Engineer: The target is a sigma factor from Actinomycetes, possibly just one domain of it: MTGSTVAQAITRAHHEQRARVVAGLARRFDDLDVAEEATAEAFVAAAERWPREGVPSNAGGWFVTTATRKGIDRLRRESQREARHQAAHIICRVRWR

The starting binder is: SSEEEKLEKIVEKLYEKLAKLAKENPKEAAKEVKKIYRSLAKEIKKEPKNYLAQSMIFHLALIVNVLSKENPEFKEALREEYKKNQ

Structure prediction before any mutation:
């Protein structure tokens, strides 16, 4: 297999894996922005962990698991922010009365 | 076909360089892989939405997987390099 043919195969695999991960997360979280950010954070995690731990044999599965965890963490942070905004709104309303 | 063509050529050059190095000196190839990951990690930490750097992380992972299946000495050198934790 020539070097060009191998590179083409790798490029196609990357495109398919990224698309699969983003689509799965978008369905799970019903939010494309969360899916995109979670996927980006999974790449950051890969860059931090793979040099020390080695490349996982199932990189696609690893990305799905990691991005899902990042998406859950992001939604939890957004929920906590929403609760604080609601509390502030209630306090503000009482002050005006 | 412009941005994909540029990326494909970068990936092809990286594969050929690492494949040749892995055959000639598996330990040096393992060190080079580790260095490239560290450099990409730096770029992604600076700019998490650097899609080129993200793509290169994924491509390097696939290259390493292919070379490890083809070259047991390289696979062992990788394992030893990451044991050094440096």
């Amino acid at each position: 297999m020539t070097g060009s043919t191998v590179a083409q195969a790798i490029t196609r695999a990357h495109h398919e894996q990224r698309a699969r991960v983003v689509a799965g997360l978008a369905r799970r979280f019903d939010d494309l922005d969360v899916a995109e950010e979670a996927t980006a954070e999974a790449f950051v995690a890969a860059a931090e962990r793979w040099p020390r731990e080695g490349v996982p044999s199932n990189a696609g599965g690893w990305f799905v698991t990691t991005a899902t965890r990042k998406g859950i963490d992001r939604l939890r942070r957004e929920s906590q922010r929403e609760a604080r905004h609601q509390a502030a709104h209630i306090i503000c309303r009482v002050r005006w009365r | 076909s412009s941005e994909e063509e540029k990326l494909e050529k970068i990936v092809e050059k990286l594969y050929e360089k690492l494949a040749k190095l892995a055959k000639e000196n598996p330990k040096e190839a393992a060190k080079e892989v580790k260095k490239i990951y560290r450099s990409l990690a730096k770029e992604i930490k600076k700019e998490p939405k650097n899609y080129l750097a993200q793509s290169m992380i994924f491509h390097l992972a696939l290259i390493v997987n292919v070379l490890s299946k083809e070259n047991p000495e390289f696979k062992e050198a990788l394992r030893e390099e990451y044991k050094k934790n440096q």

Analyst: All structures and binding effects here are computed predictions, not measurements.

Engineer: The first step is F58R+Y82D. In helix 3, the binder's F58 rests against target H14, Q17, F43 and F63; in helix 4, Y82 covers target P51, R52 and G54. Is predicted binding impaired?

Analyst: Yes, impaired, and no reliable bound arrangement emerges. Trading two aromatic rings for charges probably sacrifices packing, though neither replacement can be blamed individually.

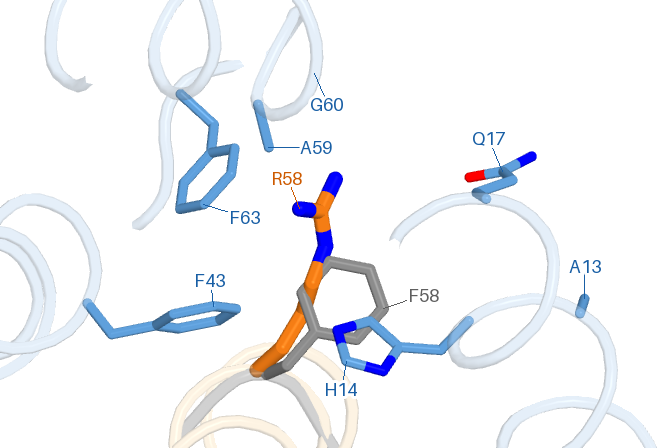
F58R near target H14, Q17, F43 and F63, with the old side chain gray, the new one orange and target residues blue. The close-ups each come from a single predicted structure, whose polar contacts are dashed; the description keeps to bonds found in a majority of the models.

Engineer: In helix 3, S55 touches target H14, and I57 meets target F43, A47 and W50. True or false: S55N+I57F would boost predicted affinity.

Analyst: True, it goes up, and this becomes the parent sequence. N55 hydrogen-bonds to target H14 and R18, while F57 adds target A46 to the isoleucine's contacts. A longer polar group and a broader nonpolar surface could each help.

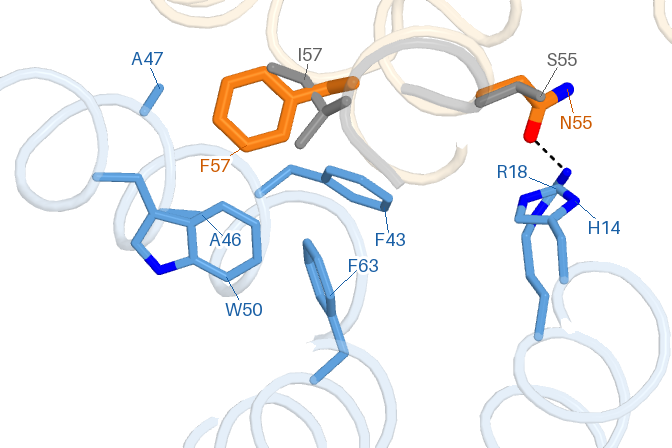
S55N and I57F with target H14, R18, F43, A46, A47 and W50.

Engineer: That F57 lies against target F43, A46, A47 and W50. Does F57M bring about stronger modelled binding than the parent sequence has?

Analyst: No, it weakens. Methionine keeps the other contacts but loses target F43, and the binder's N55 loses its bond to target R18. A rigid ring seems to suit this aromatic patch better than a flexible chain.

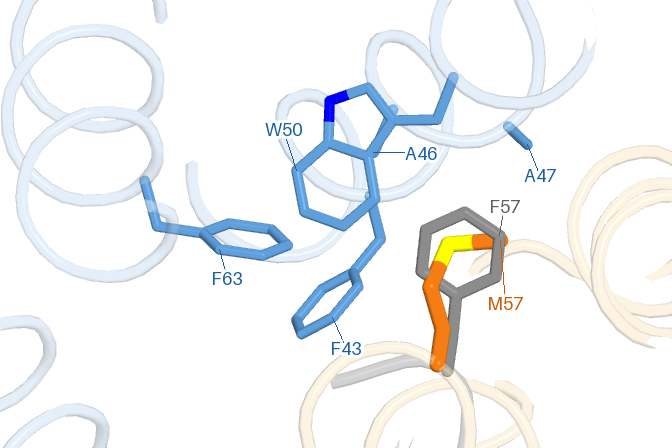
F57M beside target F43, A46, A47 and W50.

Engineer: Y37, in helix 2, touches target W50 and V55. Will Y37F let the binder engage more strongly in the predictions?

Analyst: Yes, more strongly, so it joins the parent sequence. F37 sits against target P51 and V55, and the binder's A61 also reaches that valine. Removing the hydroxyl may spare the cost of burying a polar group among largely nonpolar neighbours.

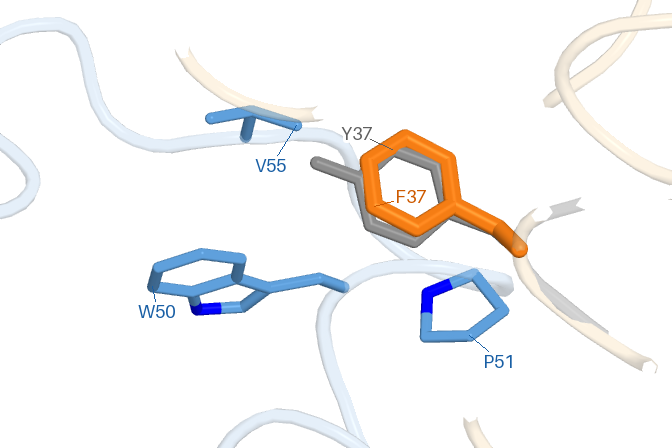
Y37F beside target W50, P51 and V55.

Engineer: The binder's loop residue P48 contacts target V44. I'm curious whether P48I is expected to leave the target bound more firmly.

Analyst: No, far less firmly. The isoleucine meets target A40 instead, and the binder's distant V66 loses target I10. Proline restricts the backbone, so it may shape the loop in a way that keeps the helices in position.

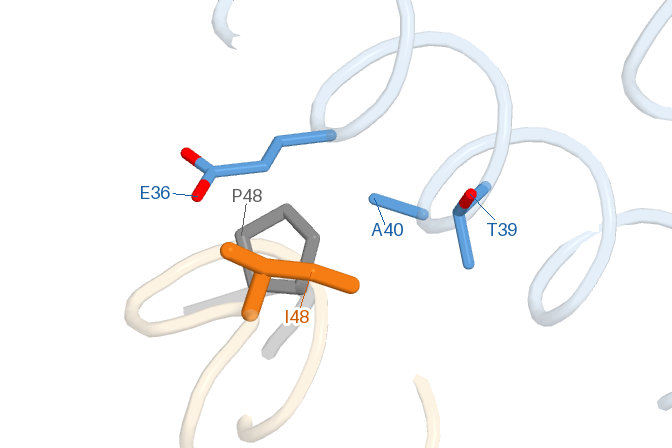
P48I near target E36, T39 and A40, with the old binder overlaid on the new pose.

Engineer: Next is F57M+N65R, both in helix 3. F57 currently touches target A46, A47 and W50, and N65 hydrogen-bonds to the backbone of target P56. Is this version predicted to be a better binder than the parent sequence?

Analyst: No, a far poorer one, with no trustworthy placement on the target. F57M already hurts alone. Arginine may add to the damage by being too long to reproduce asparagine's backbone bond, but it isn't tested separately.

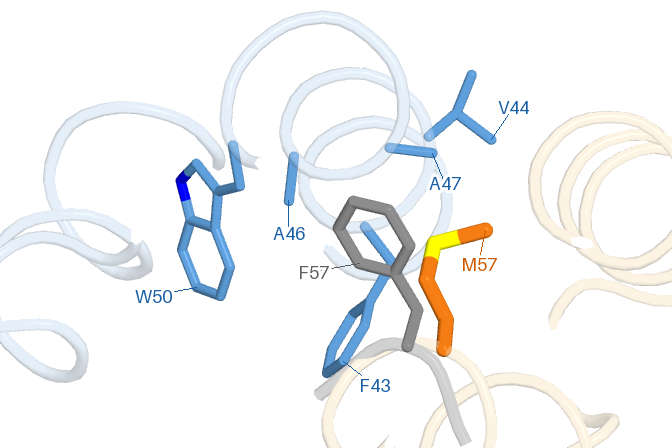
F57M near target F43, V44, A46, A47 and W50.

Engineer: H59, in helix 3, both touches and hydrogen-bonds to target H14. Is computed binding impaired by H59I?

Analyst: Not at all; it's greatly enhanced, and the parent sequence takes it up. I59 still lies against target H14 without the hydrogen bond, and the binder's F58 gains target R18. A compact nonpolar side chain may fit better here, although the contacts hardly explain so large a gain.

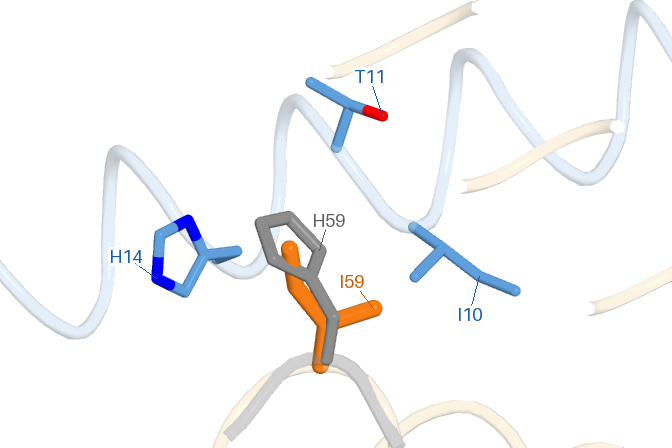
H59I beside target I10, T11 and H14.

Engineer: The binder's loop residue E47 has no lasting contact with the target. True or false: E47N would raise predicted affinity.

Analyst: False; it stays about level, and the parent sequence keeps E47. Asparagine forms no lasting contact either, so the charge here seems to matter little.

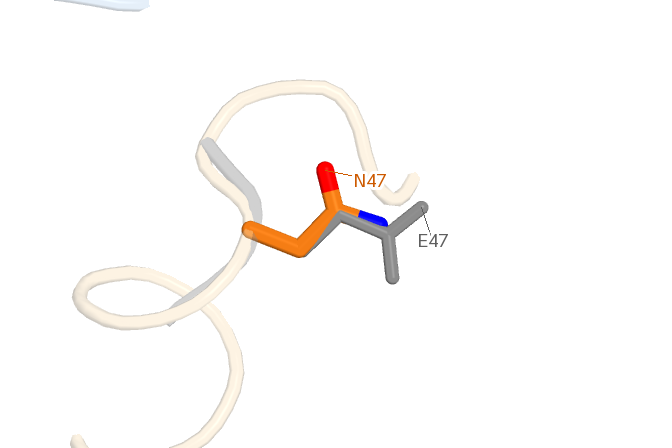
E47N, with no target residue close enough to be drawn.

Engineer: N55 touches target H14 and hydrogen-bonds to it and to R18, while Y82 spans target P51 through G54. Does N55S+Y82F bring about stronger predicted binding?

Analyst: No, it roughly matches the parent sequence, which stays unchanged. S55 keeps only the bond to target R18, and F82 keeps target P51, E53 and G54. Neither the amide nor the tyrosine hydroxyl looks essential. That hints that I57F drives the earlier paired gain, though opposing effects could cancel here.

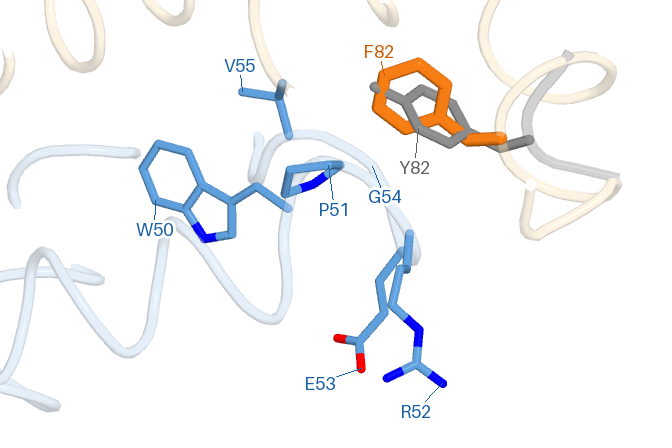
Y82F beside target W50 through V55.

Engineer: In helix 1, L7 grazes target H14, and V11 sits against target A7 and I10. Will L7I+V11A make the modelled binder engage more strongly?

Analyst: No, far less strongly. I7 has no persistent contact, and A11 only skims target A7 and T11. The binder's Y51 and N55 also lose hydrogen bonds to target E36 and R18, respectively. Shrinking the valine may loosen the fit, but this step cannot separate the replacements.

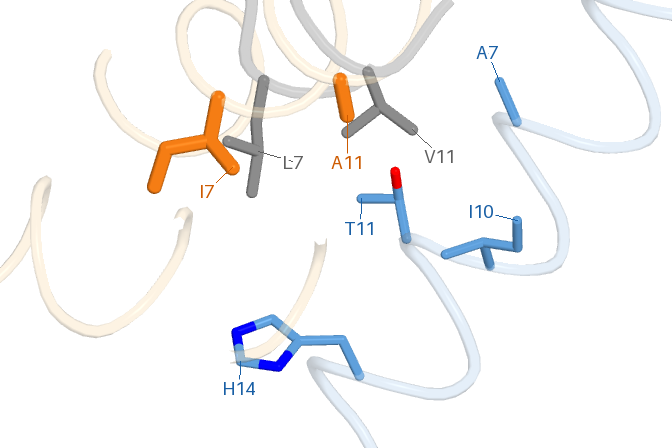
L7I and V11A near target A7, I10, T11 and H14.

Engineer: The binder's I44, in helix 2, meets target F43, V44 and A47. I wonder whether I44V leaves the target more firmly bound in the predictions.

Analyst: No, less firmly. The shorter side chain keeps target F43 and A47 but no longer reaches target V44. Despite new contacts elsewhere, this nonpolar patch seems to need isoleucine's extra carbon.

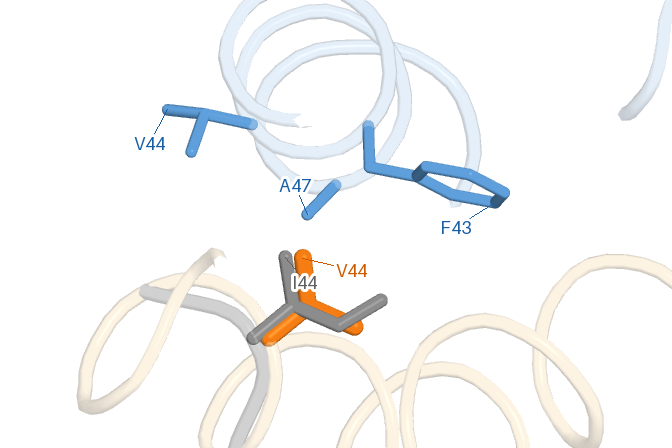
I44V beside target F43, V44 and A47.

Engineer: R38, also in helix 2, only brushes target P51. Is the R38E version expected to be the better binder?

Analyst: No, they're on par, so R38 stays. Glutamate is just as marginal against that proline, and tolerance of a charge reversal suggests this position contributes little.

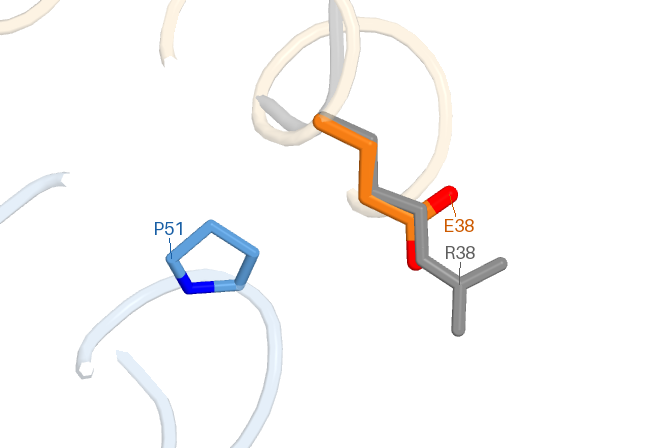
R38E near target P51.

Engineer: L7 has only its faint contact with target H14, and Y82 covers target P51 through G54. Is predicted binding impaired by L7I+Y82F?

Analyst: No, it's preserved, and the parent sequence stands. I7 grazes target T11, and F82 retains only target G54. Both conservative replacements appear tolerated, which points toward V11A as the trouble in the earlier pair.

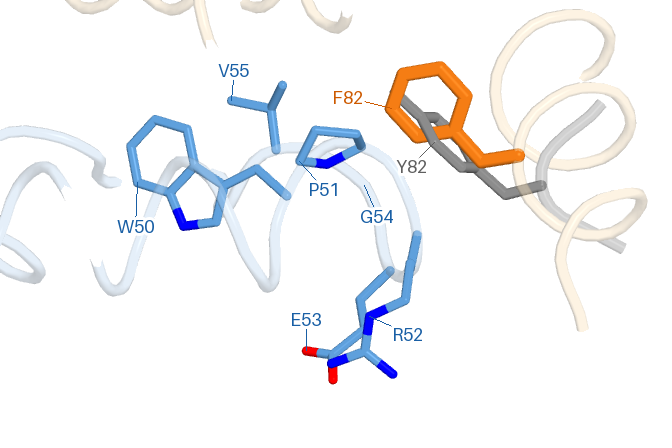
Y82F near target W50 through V55.

Engineer: I59 rests on target H14. True or false: I59F would boost computed affinity.

Analyst: False; it goes down. F59 touches the same histidine, so the contacts don't explain the loss. Since isoleucine outperforms both histidine and phenylalanine, I infer that a branched aliphatic shape fits better than a flat ring.

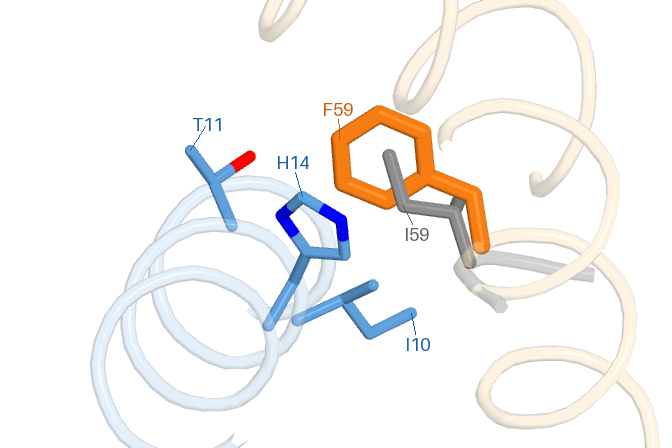
I59F beside target I10, T11 and H14.

Engineer: E16, in helix 1, touches target G3. Does E16T bring about stronger modelled binding?

Analyst: No, it's about the same, and E16 remains. Threonine scarcely reaches that glycine, so this contact near the start of the target chain is probably dispensable.

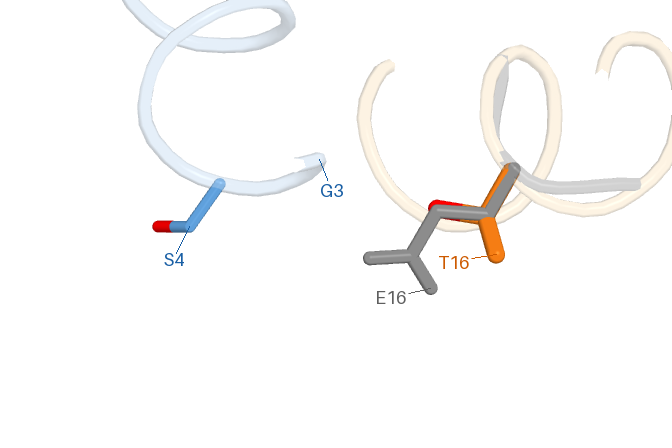
E16T near target G3 and S4.

Engineer: V11 nestles against target A7 and I10. Will V11L give stronger predicted engagement?

Analyst: No, weaker. L11 keeps both contacts and adds target T11, but the binder's E8, E12 and L62 lose target Q8, S4 and A13, respectively. The larger side chain may push the helices apart, costing more than it adds.

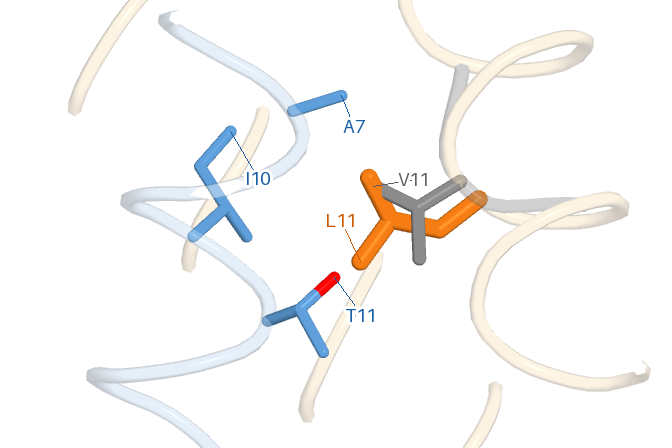
V11L beside target A7, I10 and T11.

Engineer: I'm curious about V11A alone, at that same contact with target A7 and I10. Is the target expected to be held more firmly than by the parent sequence?

Analyst: No, far less firmly. A11 loses target I10 and only skims A7 and T11, while the binder's E8 loses target Q8. This replacement is enough to account for the drop with L7I+V11A. Alanine apparently underfills a space that leucine overfills.

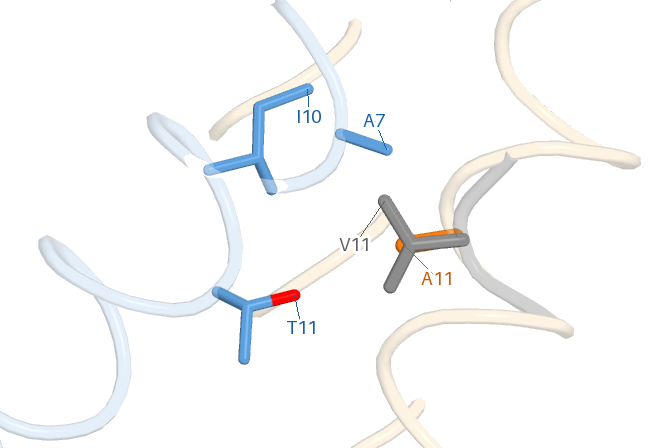
V11A beside target A7, I10 and T11.

Engineer: Which design comes out best overall?

Analyst: The one carrying Y37F+S55N+I57F+H59I, predicted to bind far better than the start and with a confidently modelled interface: SSEEEKLEKIVEKLYEKLAKLAKENPKEAAKEVKKIFRSLAKEIKKEPKNYLAQNMFFILALIVNVLSKENPEFKEALREEYKKNQ

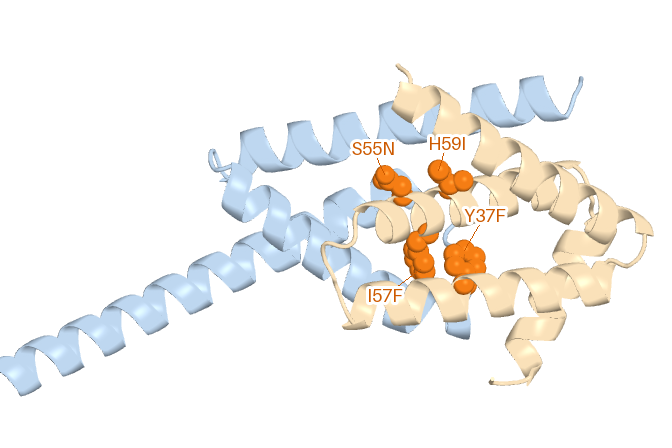
The whole final complex, with the target pale blue, the binder pale orange and the side chains that differ from the start as orange spheres.

Engineer: What does this target want from a binder?

Analyst: The predictions favor closely fitted nonpolar side chains. Against the target's first helix, they favor valine at binder position 11, meeting target A7 and I10, and isoleucine at 59, meeting target H14. On the target surface from F43 to V55, they favor isoleucine at binder position 44 and phenylalanine at 37 and 57, with proline in the loop at 48.

The binder's F58, which bridges target H14 and F43, its ring at 82 and N65's bonds to the target backbone also look worth keeping, although the evidence comes only from paired replacements. Binder position 55 appears to accept either asparagine or serine as a partner for target R18, and positions 7, 16, 38 and 47 tolerate the replacements tried.

The predictions disfavor shrinking or enlarging the binder's V11, shortening I44, swapping P48 for isoleucine, putting methionine at 57 or a ring at 59, and charging 58 and 82 together. Here, a side chain's fit seems to matter more than an added contact or hydrogen bond.